Mutating a minibinder against a Ktedonobacterales oxidoreductase

Target, an oxidoreductase from Ktedonobacterales: MDIQDKVVIITGASGGIGLATARLFAQAGAKVALAARSADALRTIVNELHEQHREAIAVPTDMSNQDAIETMVDSVFQQYGRIDILINNAGQAVSGKVADVDIDQFRQIFELNVLGPVEAMQAIIPKMRQNGGGLIINVGSIVSKMTIPGIGIYSATKVALDKISDTAREELAADNIRINNVPS

Starting binder: DDDDEEELLEEFKAALKILFSRAESGDEDADEKLAKLLFVYVRFIFNDDGDDEDDEESAERIREILQ

Here is the predicted structure of the unmutated complex.
Amino acid sequence: MDIQDKVVIITGASGGIGLATARLFAQAGAKVALAARSADALRTIVNELHEQHREAIAVPTDMSNQDAIETMVDSVFQQYGRIDILINNAGQAVSGKVADVDIDQFRQIFELNVLGPVEAMQAIIPKMRQNGGGLIINVGSIVSKMTIPGIGIYSATKVALDKISDTAREELAADNIRINNVPS
Amino acid sequence: DDDDEEELLEEFKAALKILFSRAESGDEDADEKLAKLLFVYVRFIFNDDGDDEDDEESAERIREILQ
Repeated sequence: MDIQDKVVIITGASGGIGLATARLFAQAGAKVALAARSADALRTIVNELHEQHREAIAVPTDMSNQDAIETMVDSVFQQYGRIDILINNAGQAVSGKVADVDIDQFRQIFELNVLGPVEAMQAIIPKMRQNGGGLIINVGSIVSKMTIPGIGIYSATKVALDKISDTAREELAADNIRINNVPS
Repeated sequence: DDDDEEELLEEFKAALKILFSRAESGDEDADEKLAKLLFVYVRFIFNDDGDDEDDEESAERIREILQ
């Protein structure tokens, strides 16, 4: 099994699971594009990886903005000539009762947690077809399987992402593009 | 063979659910463990020449991560 020289895009890569995952892939010899909003945080991380002689680039990106997502994918493709793995990890939890939700906030969370991953997949899929396939991992949450008062809006975004992932997996199997939602 | 691969995939899914639950409950080590599990999962999926030894290594690695 060989991750060496595979090109991996990780969103939400400036902290938490995204950052830890980016470091592991880089240590294994992958070329890692770290996407997140904070250019300063990403630059610090990429400088550390470069000191370790790893391949990485910082790609500051607002994952709630379709044009930014398209630009991010294009710049990674221009830098490395291929994209093998997309890890859609960017997202935001939100709390609030259904009766009290700010609809503008709900639109923003839906943009980030659902449309962002879809837009990233749409931008990546033509590149993966050129390479003869690829892997997309959509990071969800256990709350998509649960009913918990106070997080219904957040969990609804994760249910939407789960269903979209399941459907895309069937649609893209013929392209050798594998899509996994985790946890599923 | 295909049955063994499906069992290992189910073991990955079960481990992912455990670690996501721990992370969402505030377990400080869960982010690092989730990243390790995602990494092993990606390597498993990219294994074009999968054999029984690679599957057992992956299963052992999953159990180590969960400790």

All structures and binding outcomes here come from prediction rather than measurement.

Trial 1. What does A35T, in the binder's second helix, do to the starting design?

Prediction: It scores below the start. Ala35 rests against Ala20 and Thr21 on a target helix, whereas the threonine variant cannot be placed with confidence. The spot may be too tight for a larger side chain, so alanine stays.

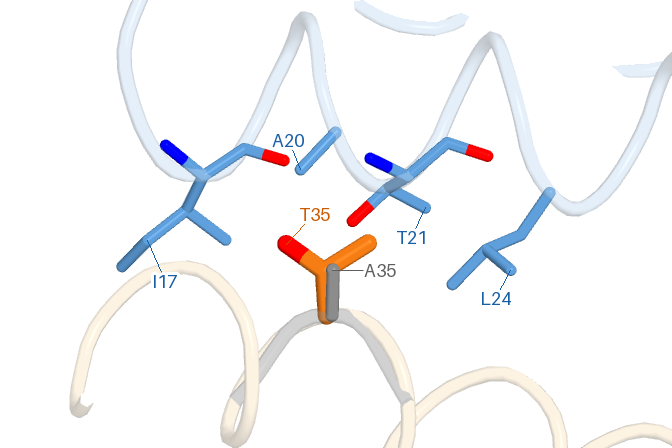
A35T laid onto the earlier pose near target Ile17, Ala20, Thr21 and Leu24, with the old side chain gray, the new one orange and target residues blue. These views use one predicted model apiece and draw its polar contacts as dashes; the text goes by what most predictions agree on, which may be fewer bonds.

Trial 2. How does E24Y, in the binder's first helix, fare?

Prediction: The modelled interaction is about as strong as before. Glu24 hydrogen-bonds to the target's Ser141, while tyrosine lies against the target's Val143 instead. Trading a polar contact for a hydrophobic one brings no clear gain, and Glu24 remains.

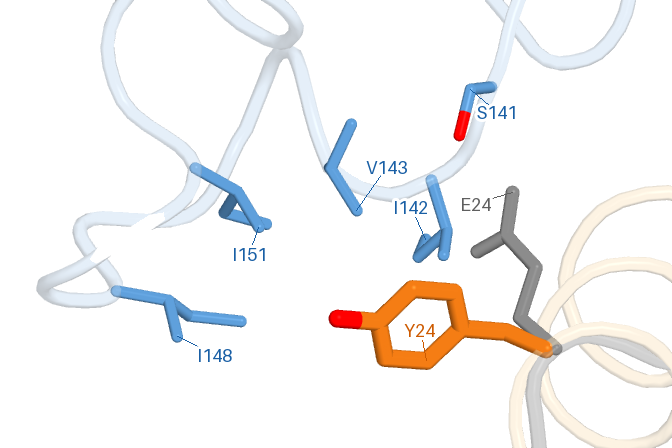
E24Y with target Ser141, Ile142 and Val143.

Trial 3. What about E24A at the same position?

Prediction: It is harmless in the model, but is not adopted. Alanine makes no lasting contact with the target, which suggests that the hydrogen bond to Ser141 is dispensable.

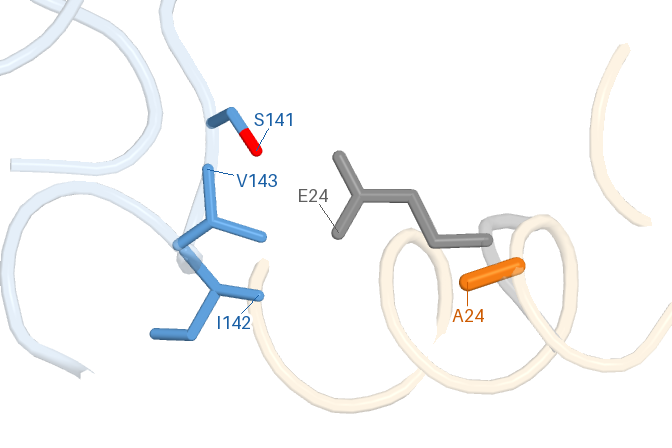
E24A beside target Ser141, Ile142 and Val143.

Trial 4. And E24V?

Prediction: It is computed to be unfavorable and is dropped. No reliable binding arrangement emerges. Losing the bond to the target's Ser141 is an unlikely explanation, since alanine and tyrosine lose it too, and the contacts offer no other.

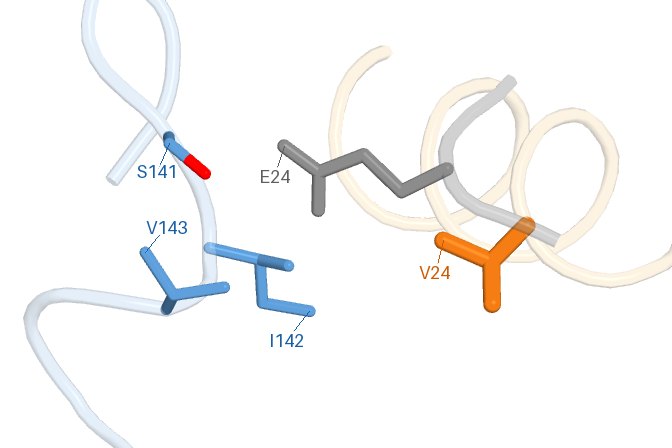
E24V near target Ser141, Ile142 and Val143.

Trial 5. What happens with F39L in the binder's second helix?

Prediction: It is predicted to boost binding greatly. Phe39 lies against the target's Leu24, Phe25 and Ala28. Leucine keeps Phe25 and Ala28 but exchanges Leu24 for Ile3, so the smaller side chain may nest better in this hydrophobic patch. Elsewhere, binder Arg43 loses touch with target Ile3, and binder Asn47 with target Met1. The F39L variant becomes the best design so far.

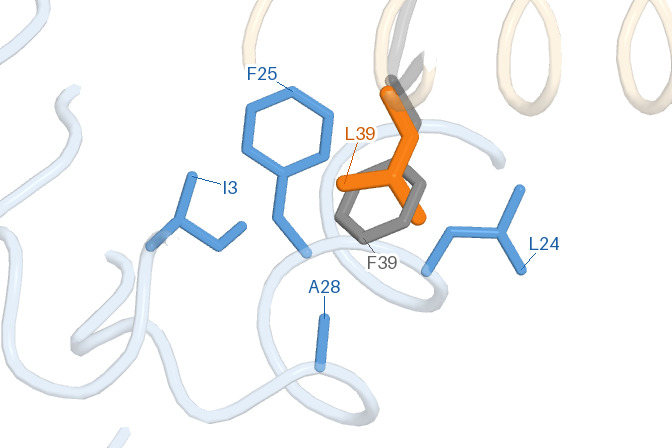
F39L among target Ile3, Leu24, Phe25 and Ala28.

Trial 6. With Leu39 in place, what does F20I do in the first helix?

Prediction: It scores far below the best design so far. Phe20 covers the target's Val139, Val182 and Pro183, and isoleucine reaches only the latter two. Its shorter shape, branched close to the backbone, may suit this surface poorly even though it is hydrophobic. Phe20 stays.

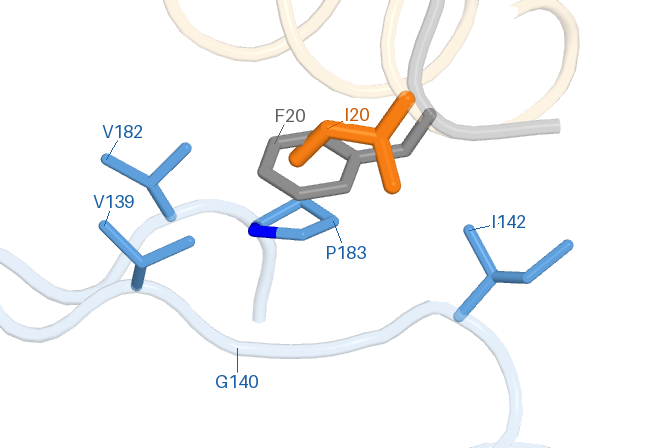
F20I with target Val139, Val182 and Pro183.

Trial 7. How does A35R compare with the best design so far?

Prediction: The modelled interaction gets much weaker, and the mutation is discarded. Ala35 now sits against the target's Ala20, Thr21 and Leu24, but with arginine the binder's placement becomes uncertain. Together with the threonine result, this suggests a close approach between helices with little room beyond a methyl group.

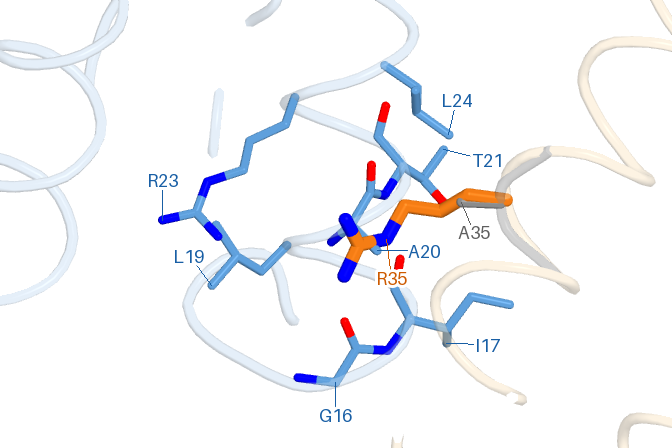
A35R laid onto the earlier pose near target Ala20, Thr21 and Leu24.

Trial 8. What is the effect of I45M, late in the second helix?

Prediction: It scores about level, so Ile45 is retained. Both residues lean on the target's Arg178 and form a backbone hydrogen bond with it. Methionine also reaches target Leu135, and binder Tyr41 picks up target Ile137, but the added contact brings no evident benefit.

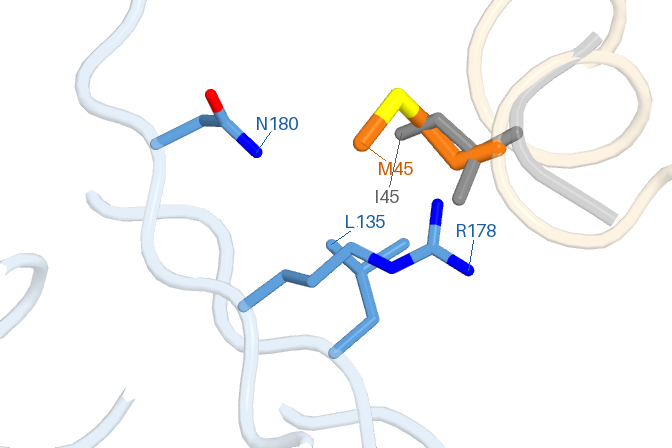
I45M beside target Leu135 and Arg178.

Trial 9. What does L16F do in the first helix?

Prediction: It is computed to be strongly favorable. Leucine and phenylalanine both rest on the target's Val182 and Pro183, so the gain may come from a broad ring covering the same surface more fully, as aromatic rings often do against proline. Binder Glu24 also settles against target Ser141, and binder Arg43 against target Asp2. The best design so far now carries L16F/F39L.

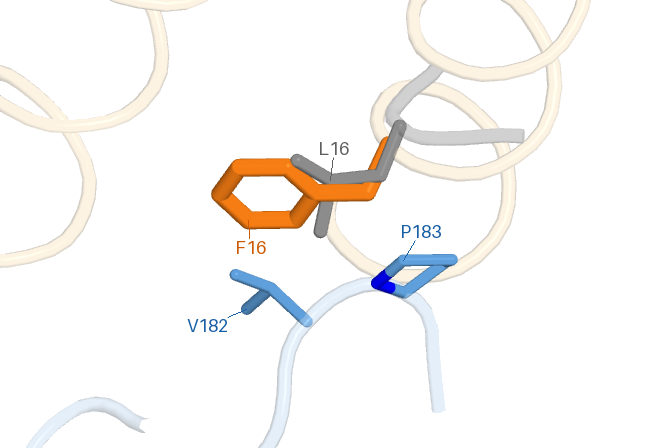
L16F against target Val182 and Pro183.

Trial 10. On this new background, how does I45L fare?

Prediction: It is essentially neutral and is not kept. Leucine preserves isoleucine's packing against the target's Leu135 and Arg178, along with the backbone hydrogen bond, while binder Tyr41 gains contact with target Val182. A bond made through the backbone plausibly helps this position accept different hydrophobic side chains.

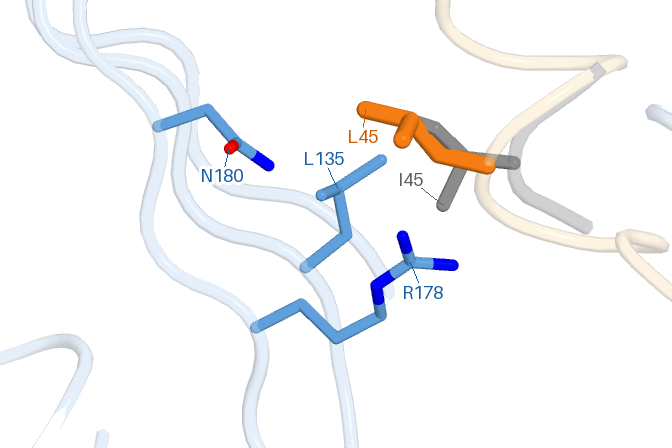
I45L next to target Leu135 and Arg178.

Trial 11. What about D48P, in the loop after the second helix?

Prediction: Modelled binding hardly changes. Asp48 only grazes the target's Arg178, and proline has no persistent partner. Binder Arg43 also loses its packing against target Asp2. The loop position seems peripheral, and Asp48 is left in place.

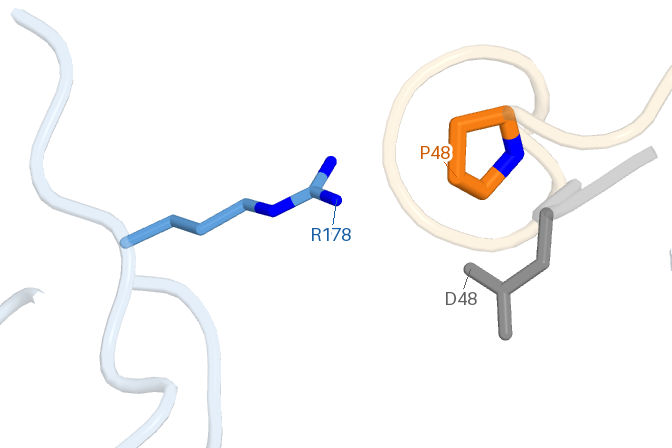
D48P near target Arg178.

Trial 12. What follows from V42Y in the second helix?

Prediction: It is predicted to diminish binding sharply. Val42 fits against the target's Phe25 and Leu135. Tyrosine keeps Leu135 but leaves Phe25 for Ile3 and Ile85. Its binder neighbors lose target contacts as well: Leu39 with Ala28, Arg43 with Asp2, and Phe46 with Ile85. The bulky ring probably disturbs the seating of this stretch of helix, so valine stays.

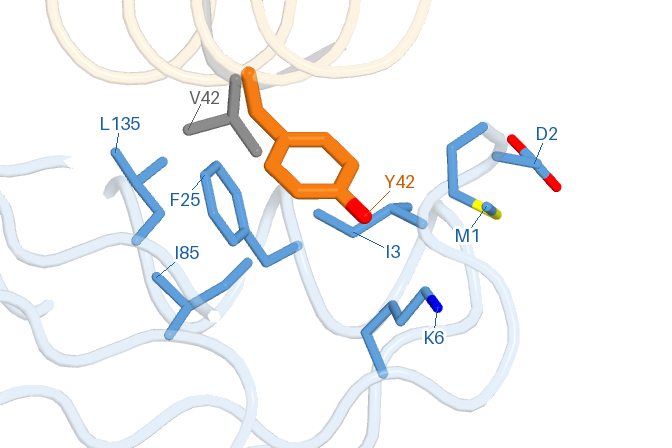
V42Y among target Ile3, Phe25, Ile85 and Leu135.

Trial 13. How does R43H, one residue along, compare?

Prediction: It scores much the same as the best design so far, which keeps Arg43. Arginine forms a salt bridge with the target's Asp2. Histidine instead touches the target's Met1 and hydrogen-bonds to its backbone. Either the new contacts compensate, or the salt bridge contributes little.

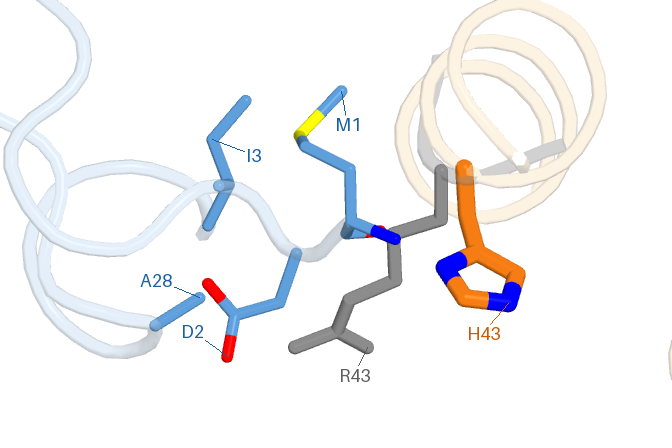
R43H with target Met1 and Asp2.

Trial 14. Back in the first helix, what does E24L do?

Prediction: It is harmful in the model and is set aside. Glu24 hydrogen-bonds to the target's Ser141 and nestles against it and Ile142, whereas leucine contacts Ile142 and Val143. Alanine and tyrosine did without the hydrogen bond on the starting design, so these contacts do not readily explain the decline.

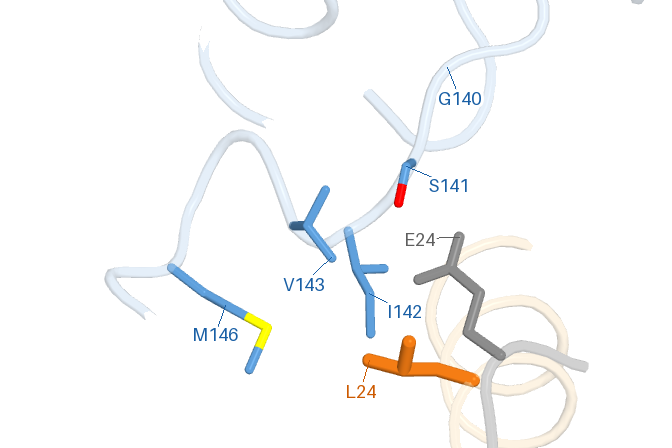
E24L beside target Ser141, Ile142 and Val143.

Trial 15. What is the effect of F20M?

Prediction: It is predicted to be harmless, though Phe20 is retained. Methionine keeps the target's Pro183, gives up Val139 and Val182, and reaches Ile142. Binder Glu24 gains a hydrogen bond to the backbone of that same Ile142. Contact with Val139 therefore looks optional, and a long, flexible chain may find an alternative fit that isoleucine could not.

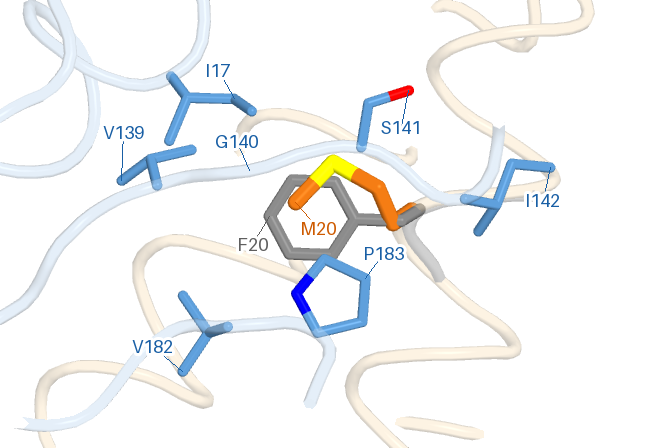
F20M with target Val139, Ile142, Val182 and Pro183.

Trial 16. What happens with Y41L in the second helix?

Prediction: The modelled interaction holds roughly steady, and Tyr41 remains. Tyrosine lies against the target's Asn180 and hydrogen-bonds to it, while leucine merely brushes target Ile137 and Val182. The bond to Asn180 appears to add little.

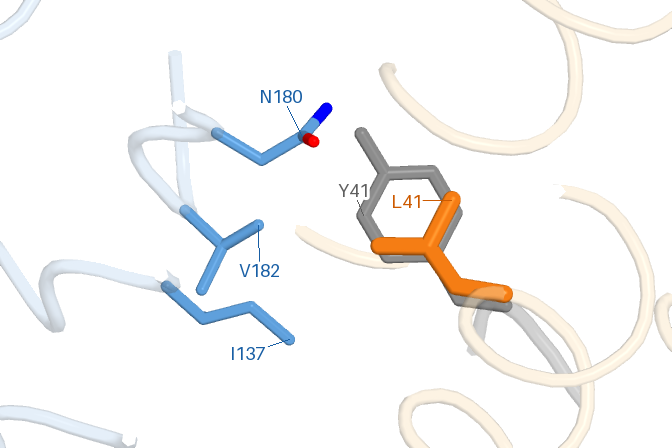
Y41L near target Ile137, Asn180 and Val182.

Trial 17. How does the charge reversal K36E fare in the second helix?

Prediction: It is computed to make little difference and is not taken forward. Lysine and glutamate both touch the target's Leu24, presumably through their carbon stems, which would make the charge at the tip unimportant. Binder Arg43 again loses its packing against target Asp2.

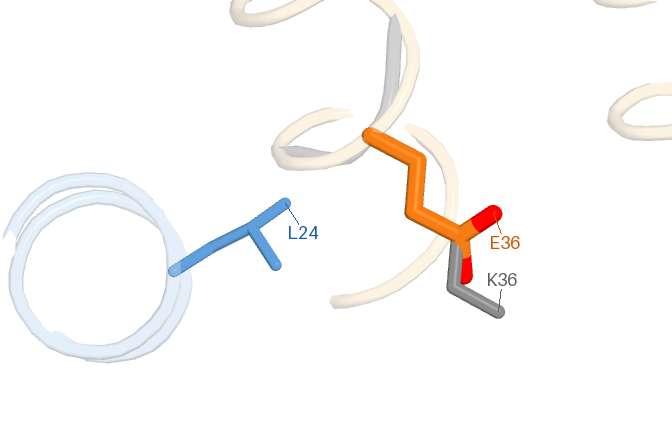
K36E against target Leu24.

The best design overall carries L16F/F39L. It scores far above the start, and its interface is predicted with confidence.

Final binder: DDDDEEELLEEFKAAFKILFSRAESGDEDADEKLAKLLLVYVRFIFNDDGDDEDDEESAERIREILQ

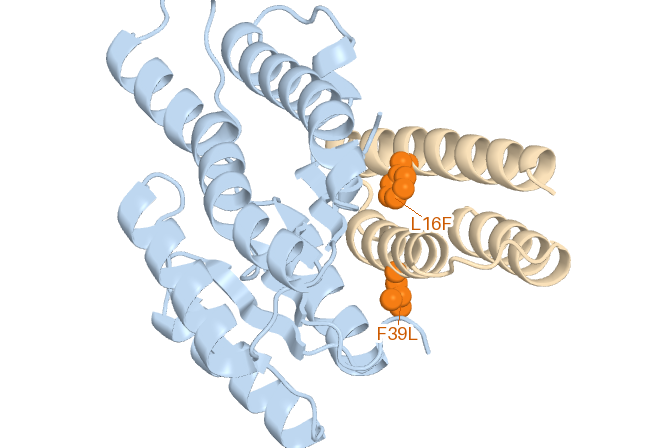
The final complex, with the target pale blue, the binder pale orange and the side chains at L16F/F39L as orange spheres.

For this target, the predictions favor hydrophobic side chains of well-matched size and shape. On the binder's first helix, they favor phenylalanine at 16 over the target's Val182 and Pro183, with phenylalanine or methionine at 20. On the second, they favor alanine at 35 against the target's Ala20, Thr21 and Leu24, leucine at 39 against Ile3, Phe25 and Ala28, and valine at 42 against Phe25 and Leu135. Binder Asp31, Leu34, Leu38 and Phe46 also line the interface but were not varied.

Binder position 45 accepts isoleucine, leucine or methionine. Positions 36, 41, 43 and 48 each tolerate the replacement tried, and the side-chain hydrogen bonds and salt bridge tested seem individually expendable. The predictions advise against threonine or arginine at 35, tyrosine at 42, isoleucine at 20, and valine or leucine at 24.